Researcher: The target is a polyketide cyclase, with this sequence: MDTSRSESLVEDFLQSEPKYKRKVYEFSGTFGTTPEKIFPLLCPAREADWIPGWDAELIYTNSGYAEDKCVFRTNKSNSAGEGLWTFTGFKPNEYVEFVRFQQDLLLHCKISLTQNKDGTTTTTWKTISTALTEKGNKKIERMADEKKHNPVINLMDYYLKNGKMISKSSLIKNRIHGQH

The starting minibinder is: MTSEEREALYEEGRRRLRRMSRRGLKRAFQRWAENDDDEDIPLSIVFRVFIERYMMGDPPDDDLDEELVDILNE

Backbone model:
Amino acid sequence: MDTSRSESLVEDFLQSEPKYKRKVYEFSGTFGTTPEKIFPLLCPAREADWIPGWDAELIYTNSGYAEDKCVFRTNKSNSAGEGLWTFTGFKPNEYVEFVRFQQDLLLHCKISLTQNKDGTTTTTWKTISTALTEKGNKKIERMADEKKHNPVINLMDYYLKNGKMISKSSLIKNRIHGQH
Amino acid sequence: MTSEEREALYEEGRRRLRRMSRRGLKRAFQRWAENDDDEDIPLSIVFRVFIERYMMGDPPDDDLDEELVDILNE
């Protein structure tokens, strides 16, 4: 029995200390509406309606909206950070998956929707950030060890209830006087 | 304002803030947070982007962002 090249590469990698770090978060939010009302908001074009500072450059989408393998870009001044994004999973009213490529970090995200018996909908967000560089390692080290809530839930809830984006003044005042 | 103009103002704002002392940076941030208008547009863009990204859970990009996080959490 001999060891194939792939087996040797895998063994060598697994025997070394991990060079690049990873951080995983999972958080959820429950909304007083249906998946059909929430799912369209999970879209690079629609997020301009409810995420302050969101401005995505659409690179490729047949529909102009979110779809499987759509591609878009964000710049340095975008609230979601600079990056090249693509959807890697898309099932209407059930989930989206996407990645954001940056120089120092790779982000994977899955957002799943589950309609509850009482007619509300729970969204579950799983994010995986992987460092690509030593600078990325330092960014990962600065991330909290766990996160049970993300302000994005509050932004979406506000839009679903009010039909408009939370005001910039409210956003800034809420952050300065307390954390969400 | 075009996206290109906004990016240029953002970079100008970051360059100016990087040259400030910690005390100067803190004062500029507090003044921006306590006022309703954008008296200094490049700085205002940087502070807004910082708050928006911090709320989204993005880690600091560089020393300026790290210093702003420290100021915010004082």
């Amino acid at each position: 029995m001999d060891t194939s090249r792939s087996e040797s590469l895998v063994e060598d990698f697994l025997q070394s200390e991990p060079k690049y770090k990873r951080k995983v978060y999972e958080f959820s939010g429950t909304f007083g509406t249906t998946p059909e009302k929430i799912f369209p908001l999970l879209c690079p074009a629609r997020e301009a309606d409810w995420i302050p500072g969101w401005d995505a450059e659409l690179i490729y989408t047949n529909s102009g909206y979110a779809e499987d393998k759509c591609v878009f870009r964000t710049n340095k001044s975008n609230s979601a950070g600079e990056g090249l994004w693509t959807f890697t999973g898309f099932k209407p009213n059930e989930y989206v998956e996407f990645v954001r490529f940056q120089q120092d970090l790779l982000l994977h995200c899955k957002i799943s929707l589950t309609q509850n018996k009482d007619g509300t909908t729970t969204t579950t967000w799983k994010t995986i950030s992987t460092a690509l560089t030593e600078k990325g390692n330092k960014k990962i080290e600065r991330m909290a060890d766990e996160k049970k809530h993300n302000p994005v839930i509050n932004l979406m809830d506000y839009y679903l209830k009010n039909g408009k984006m939370i005001s910039k003044s409210s956003l800034i005042k809420n952050r300065i006087h307390g954390q969400h | 304002m075009t996206s290109e103009e906004r990016e240029a103002l953002y970079e100008e704002g970051r360059r100016r803030l990087r040259r400030m002392s910690r005390r100067g940076l803190k004062r500029a941030f507090q003044r921006w947070a306590e006022n309703d208008d954008d008296e200094d547009i490049p700085l205002s863009i940087v502070f807004r982007v910082f708050i928006e990204r911090y709320m989204m859970g993005d880690p600091p990009d560089d020393d300026l962002d790290e210093e702003l996080v420290d100021i915010l959490n004082e």

Modeller: Every structure and binding effect discussed here is a computed prediction, not a measurement.

Researcher: Binder E52 rests against target P52 and S79, and binder M56, also in helix 3, against target V152. After E52->M + M56->S, is the binder predicted to attach better?

Modeller: Yes, far better, and this becomes the running best. M52 keeps both contacts and reaches target L171, while S56 makes a backbone hydrogen bond to target K147. Elsewhere, binder R6 gains a salt bridge to target D55, and binder R48 leaves target K168 for P52. Methionine probably suits this largely nonpolar patch better than a charged glutamate, though either substitution could contribute.

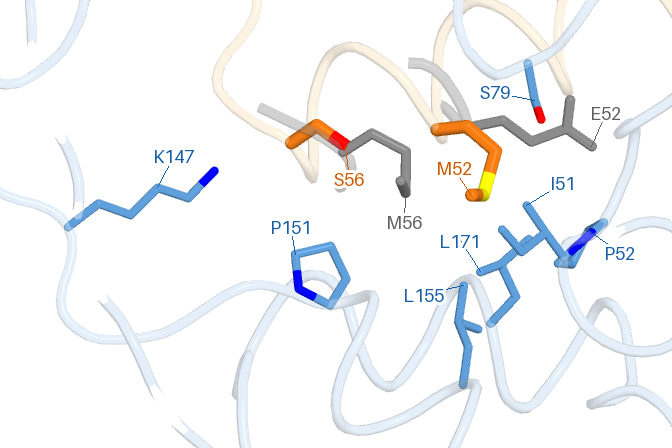
E52->M + M56->S, with old side chains gray, new ones orange, and target residues, including P52, S79, K147 and L171, blue. In every panel, a dashed line is a polar contact in that particular model; the discussion ignores those that don't recur across predictions.

Researcher: Binder I51 in helix 3 grazes target L171 and R175, and binder L72 in helix 4 leans on that arginine. Is I51->L + L72->F predicted to be a stronger binder than the running best, or a weaker one?

Modeller: Neither; it is about equivalent and is not kept. L51 sits more firmly against target L171, and F72 still meets target R175. Both stay hydrophobic and seem to do much the same job.

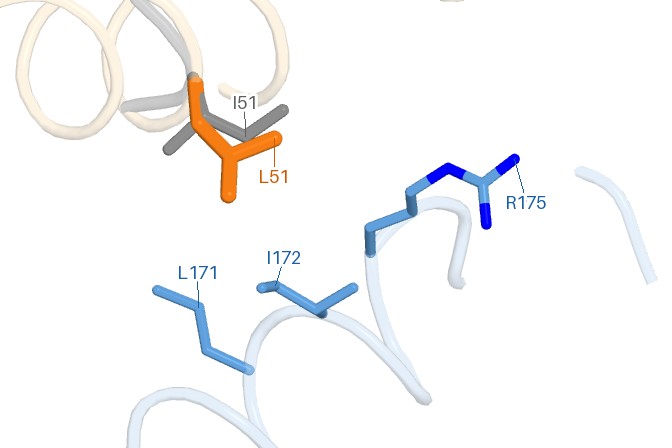
I51->L beside target L171, I172 and R175.

Researcher: Binder loop residue N35 has a backbone hydrogen bond to target K168, while binder D70 in helix 4 has no lasting contact. Is N35->Q + D70->S likely to harm binding?

Modeller: No, it is predicted to be neutral, so the running best stands. Q35 keeps the bond, presumably because a backbone bond needs no particular side chain, and S70 stays off the target.

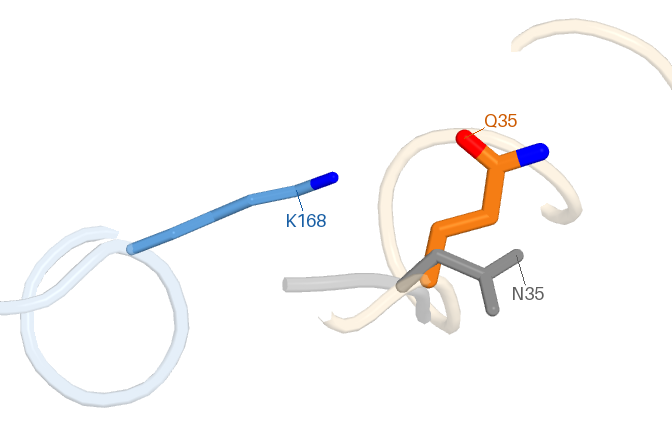
N35->Q beside target K168.

Researcher: E74, at the binder's C-terminus, has no stable target partner. Which word fits the modelled binding of E74->D: stronger or weaker?

Modeller: Neither; it is about equal and is set aside. D74 has the same charge and likewise finds no partner.

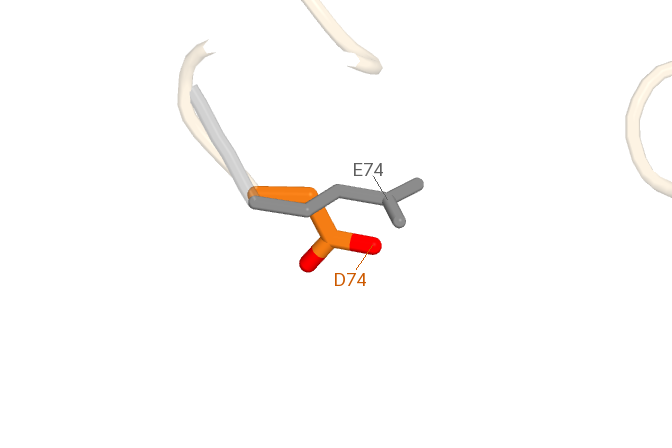
E74->D, with no target residue near enough to draw.

Researcher: Binder Y10 in helix 1 lies against target K76 and S77, and binder M52 against target P52, S79 and L171. Does Y10->F + M52->F improve predicted attachment?

Modeller: No, it attaches less well and is dropped. F10 keeps the tyrosine's contacts. F52 retains target S79 but trades target P52 and L171 for I51 and L155, and binder R6 loses its salt bridge. A rigid ring may fit here less well than flexible methionine, although the pair does not isolate that.

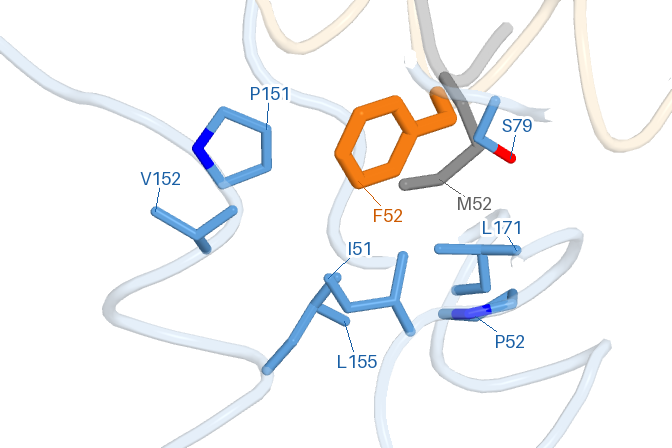
M52->F among target I51, P52, S79, L155 and L171.

Researcher: Binder R48 in helix 3 touches target P52. Should we expect R48->T to give a stronger binder or a weaker one?

Modeller: A stronger one in the prediction, and it becomes the running best. T48 still touches target P52. Binder V49 gains contact with target S79, and binder P59 with target R142, though the salt bridges to target D55 and K139 disappear. A short, neutral side chain may settle more easily here than a long cation, particularly with target K168 in the vicinity.

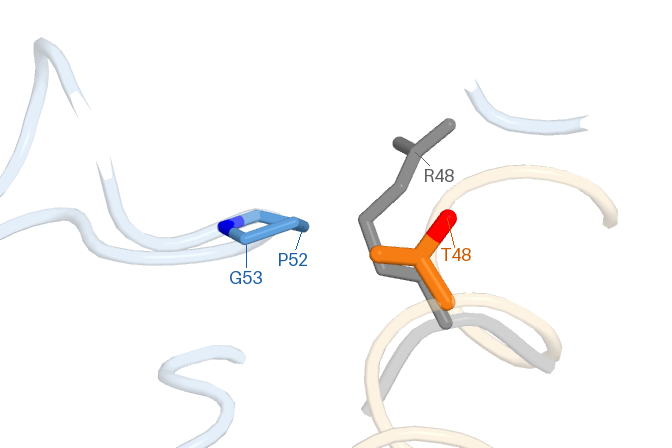
R48->T beside target P52 and G53.

Researcher: Binder E7 in helix 1 touches target N75 and hydrogen-bonds to target K76 and S77; binder N35 has its backbone bond to target K168. Is E7->S + N35->T likely to be harmful?

Modeller: No, predicted binding hardly changes, and neither is kept. S7 retains only the contact with target N75, and T35 preserves the backbone bond. The glutamate's hydrogen bonds appear dispensable, perhaps because water competes for the same partners.

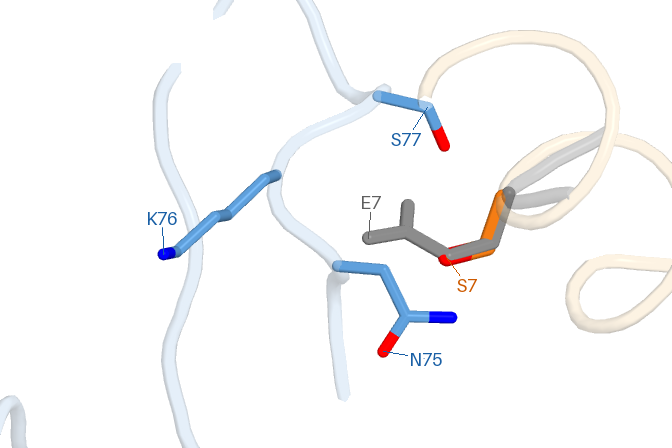
E7->S beside target N75, K76 and S77.

Researcher: Binder loop residue D36 skims target K168 and S169, while binder M52 now nestles among target P52, S79, L155 and L171. Is computed binding stronger or weaker with D36->T + M52->V?

Modeller: Weaker, so the running best stays. T36 remains peripheral, brushing target K168. V52 holds target S79 and L171 but loses P52 and L155. Valine is probably too short to span the patch, though an effect of T36 cannot be excluded.

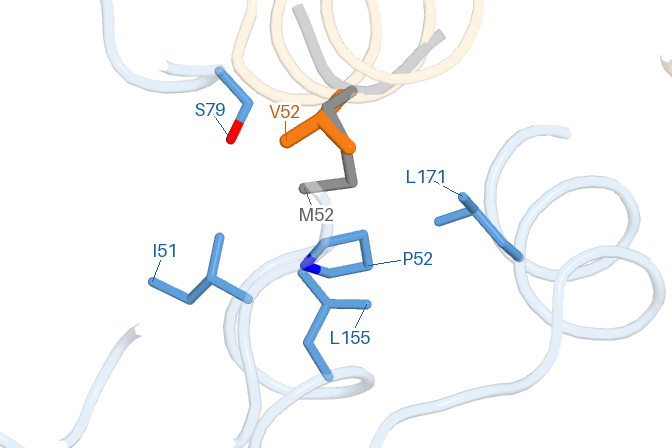
M52->V among target P52, S79, L155 and L171.

Researcher: Binder R6 in helix 1 lies along target D55 and S77, hydrogen-bonding to the latter's backbone. After R6->T, is the binder expected to attach better?

Modeller: No, about as before, and R6 stays. T6 hydrogen-bonds to target D55, while binder E7 exchanges its bonds to target S77 for one to N75. One polar arrangement seems to replace another of similar value.

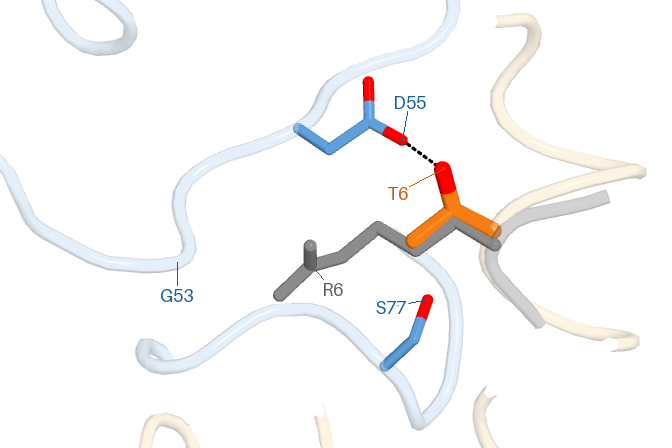
R6->T near target G53, D55 and S77.

Researcher: Binder S3, also in helix 1, hydrogen-bonds to target D55, which binder R6 touches along with target S77. Is S3->H + R6->T modelled as a stronger binder or a weaker one?

Modeller: Neither; it is equivalent and is not adopted. H3 keeps the bond and reaches target E57, while T6 only brushes target D55 and S77. This end of the helix appears tolerant.

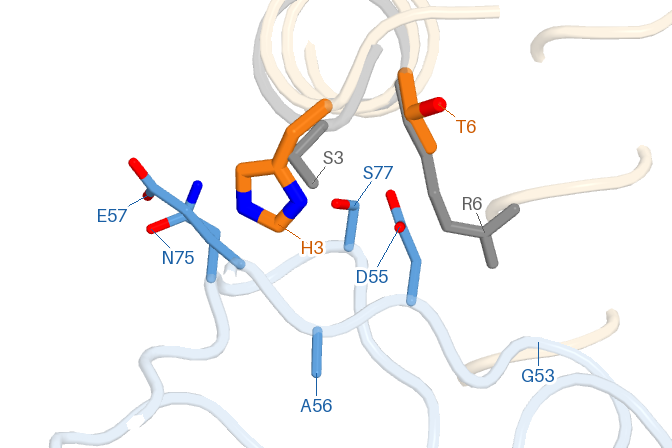
S3->H + R6->T near target D55, E57 and S77.

Researcher: Binder Y10 contacts target K76 and S77, and binder Y54 in helix 3 contacts target R175. Is Y10->F + Y54->W likely to hurt binding?

Modeller: No, the prediction is neutral, and both tyrosines stay. The new rings preserve those contacts, and W54 adds target Q179. The hydroxyl of binder Y10 seems unnecessary, which points to F52 as the problem in Y10->F + M52->F.

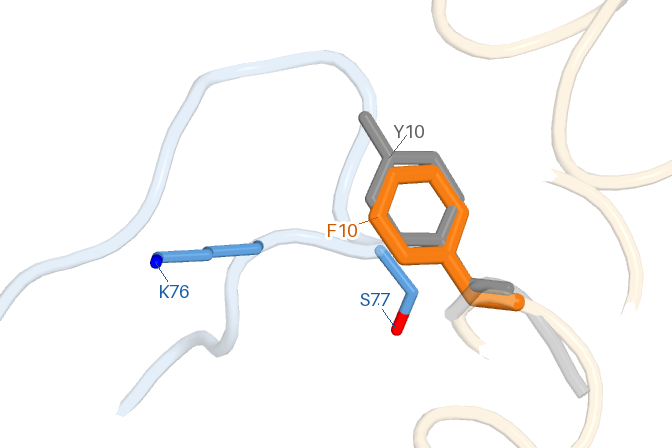
Y10->F beside target K76 and S77.

Researcher: Binder loop residue P60 touches target R142 and makes a backbone hydrogen bond to it. Is predicted binding stronger or weaker for P60->D?

Modeller: Neither; it is about equal, and proline stays. D60 makes no persistent contact, despite a charge that could pair with target R142, and binder P59 loses that arginine too. Either these contacts matter little or gains elsewhere, at target N78, S79 and R175, compensate.

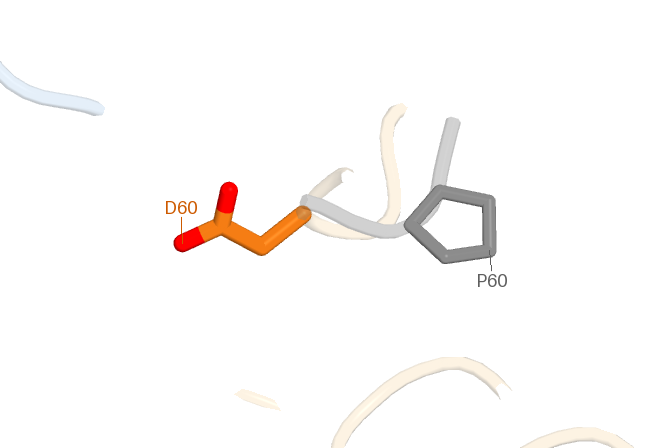
P60->D, with the old binder laid onto the new pose and no target residue near enough to draw.

Researcher: Binder T48 and M52 share target P52, and the methionine also meets target S79, L155 and L171. Does T48->R + M52->V attach better in the prediction?

Modeller: No, far less well, and it is discarded. R48 merely grazes target K168, and V52 keeps target P52 and S79 but reaches neither leucine. Undoing the favorable threonine probably compounds the cost of underfilling the hydrophobic patch.

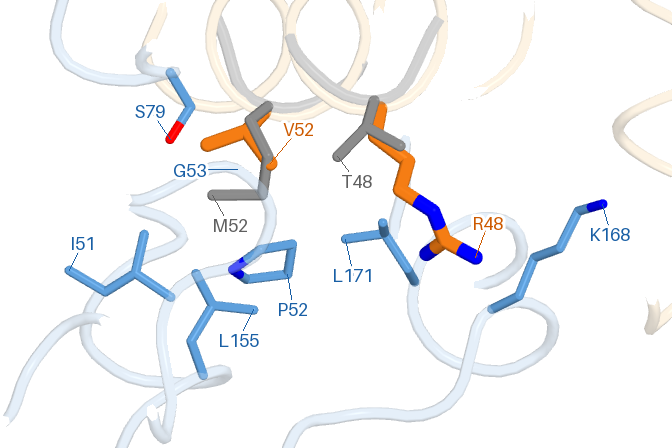
T48->R + M52->V among target P52, S79, L155, K168 and L171.

Researcher: Binder S3 has its hydrogen bond to target D55. Is S3->T expected to make a stronger binder or a weaker one?

Modeller: Neither; it is equivalent, so serine stays. T3 makes the same bond, as one might expect from another small hydroxyl side chain.

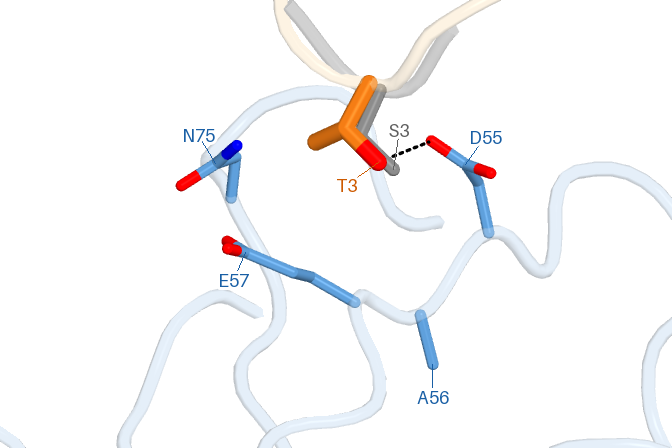
S3->T near target D55, E57 and N75.

Researcher: Binder E7 touches target N75 and hydrogen-bonds to target K76 and S77. Binder M55 in helix 3 sits against target P151, L171 and R175. Is E7->M + M55->L likely to be harmful?

Modeller: No, it is predicted to benefit binding and becomes the running best. M7 lies along target N75 and K76, L55 keeps the same partners, and binder R6 gains a hydrogen bond to target S77. Methionine may cover the lysine's aliphatic stem without the cost of stripping water from a charge, but this variant cannot apportion the gain.

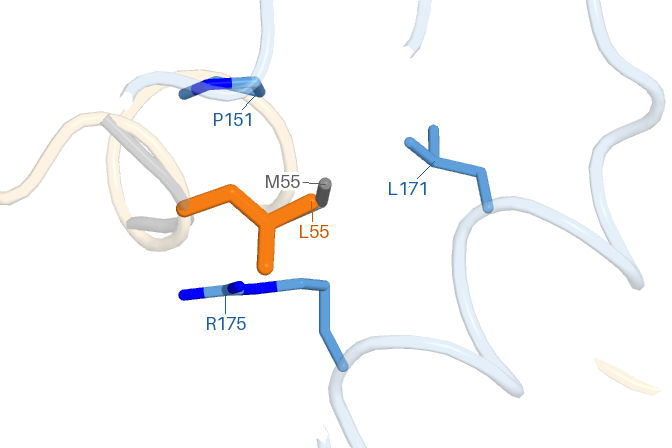
M55->L among target P151, L171 and R175.

Researcher: Binder Y10 still covers target K76 and S77, and binder N35 has its backbone bond to target K168. Is modelled binding stronger or weaker with Y10->E + N35->D?

Modeller: Much weaker, so neither is kept. D35 preserves the bond, but E10 loses target K76 and touches only S77. Losing the ring is the likelier cause, since phenylalanine was tolerated, though the new charge at binder position 35 may contribute. Placing an acid near a lysine does not guarantee a salt bridge.

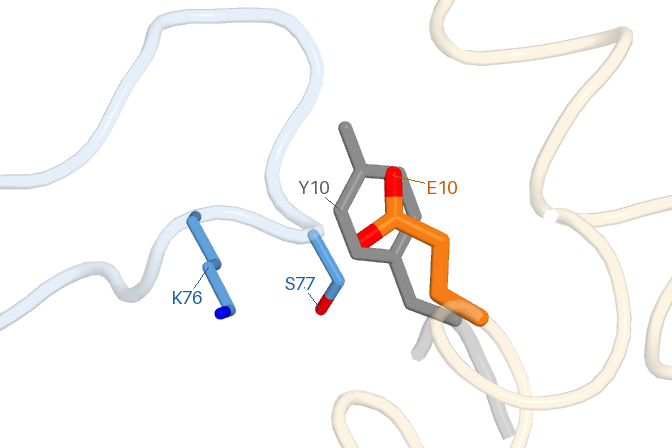
Y10->E beside target K76 and S77.

Researcher: Binder I51 just brushes target L171, while binder L55 meets target P151, L171 and R175. After I51->Q + L55->M, is attachment predicted to improve?

Modeller: No, it is about as before, and the running best stands. Q51 grazes target R175, and M55 keeps the leucine's partners. This hints that M7 drove the gain from E7->M + M55->L, although Q51 clouds the comparison.

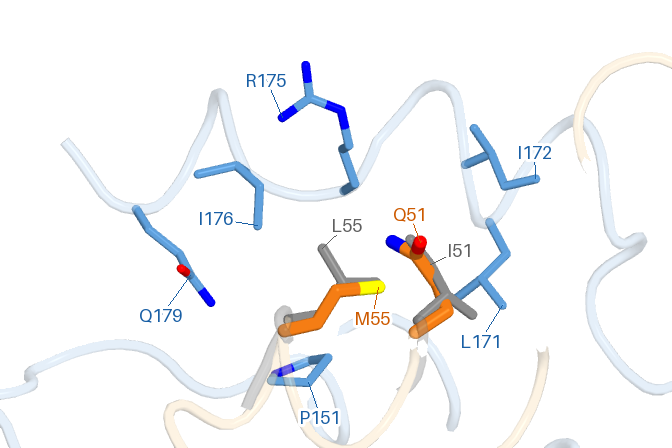
I51->Q + L55->M near target P151, L171 and R175.

Researcher: Which design is best overall?

Modeller: The one carrying E7->M + R48->T + E52->M + M55->L + M56->S. It is predicted to bind far better than the start, with a confidently modelled interface: MTSEERMALYEEGRRRLRRMSRRGLKRAFQRWAENDDDEDIPLSIVFTVFIMRYLSGDPPDDDLDEELVDILNE

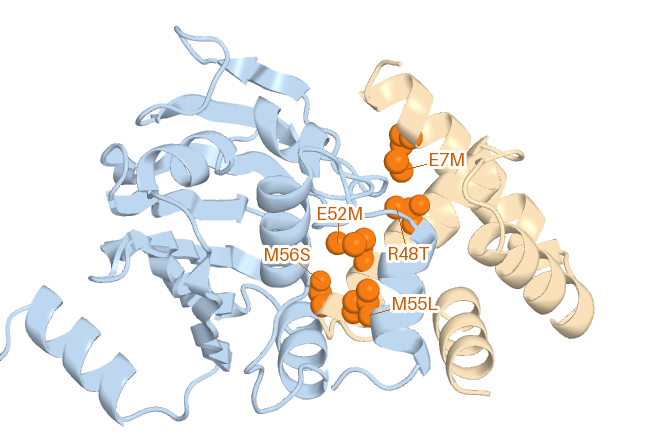
The final complex, with the target pale blue, the binder pale orange, and side chains that differ from the start as orange spheres.

Researcher: What does this target want from a binder?

Modeller: The predictions favor a largely uncharged face on helix 3. Binder position 52 does best with long, flexible methionine spanning target P52, S79, L155 and L171. Position 48 prefers threonine to arginine, and 55 accepts leucine or methionine against target P151, L171 and R175. Serine suits binder position 56, though its contribution was never isolated.

On helix 1, they favor an aromatic ring at 10 against target K76 and S77, and probably methionine at 7. Binder W32, D38, V49 and P59 also contact the target but were never varied. The substitutions tried at binder positions 3, 6, 51, 54, 60, 70, 72 and 74 made little difference.

The predictions argue against arginine at binder position 48 and, on the evidence of paired substitutions, against glutamate, valine or phenylalanine at 52 and glutamate at 10.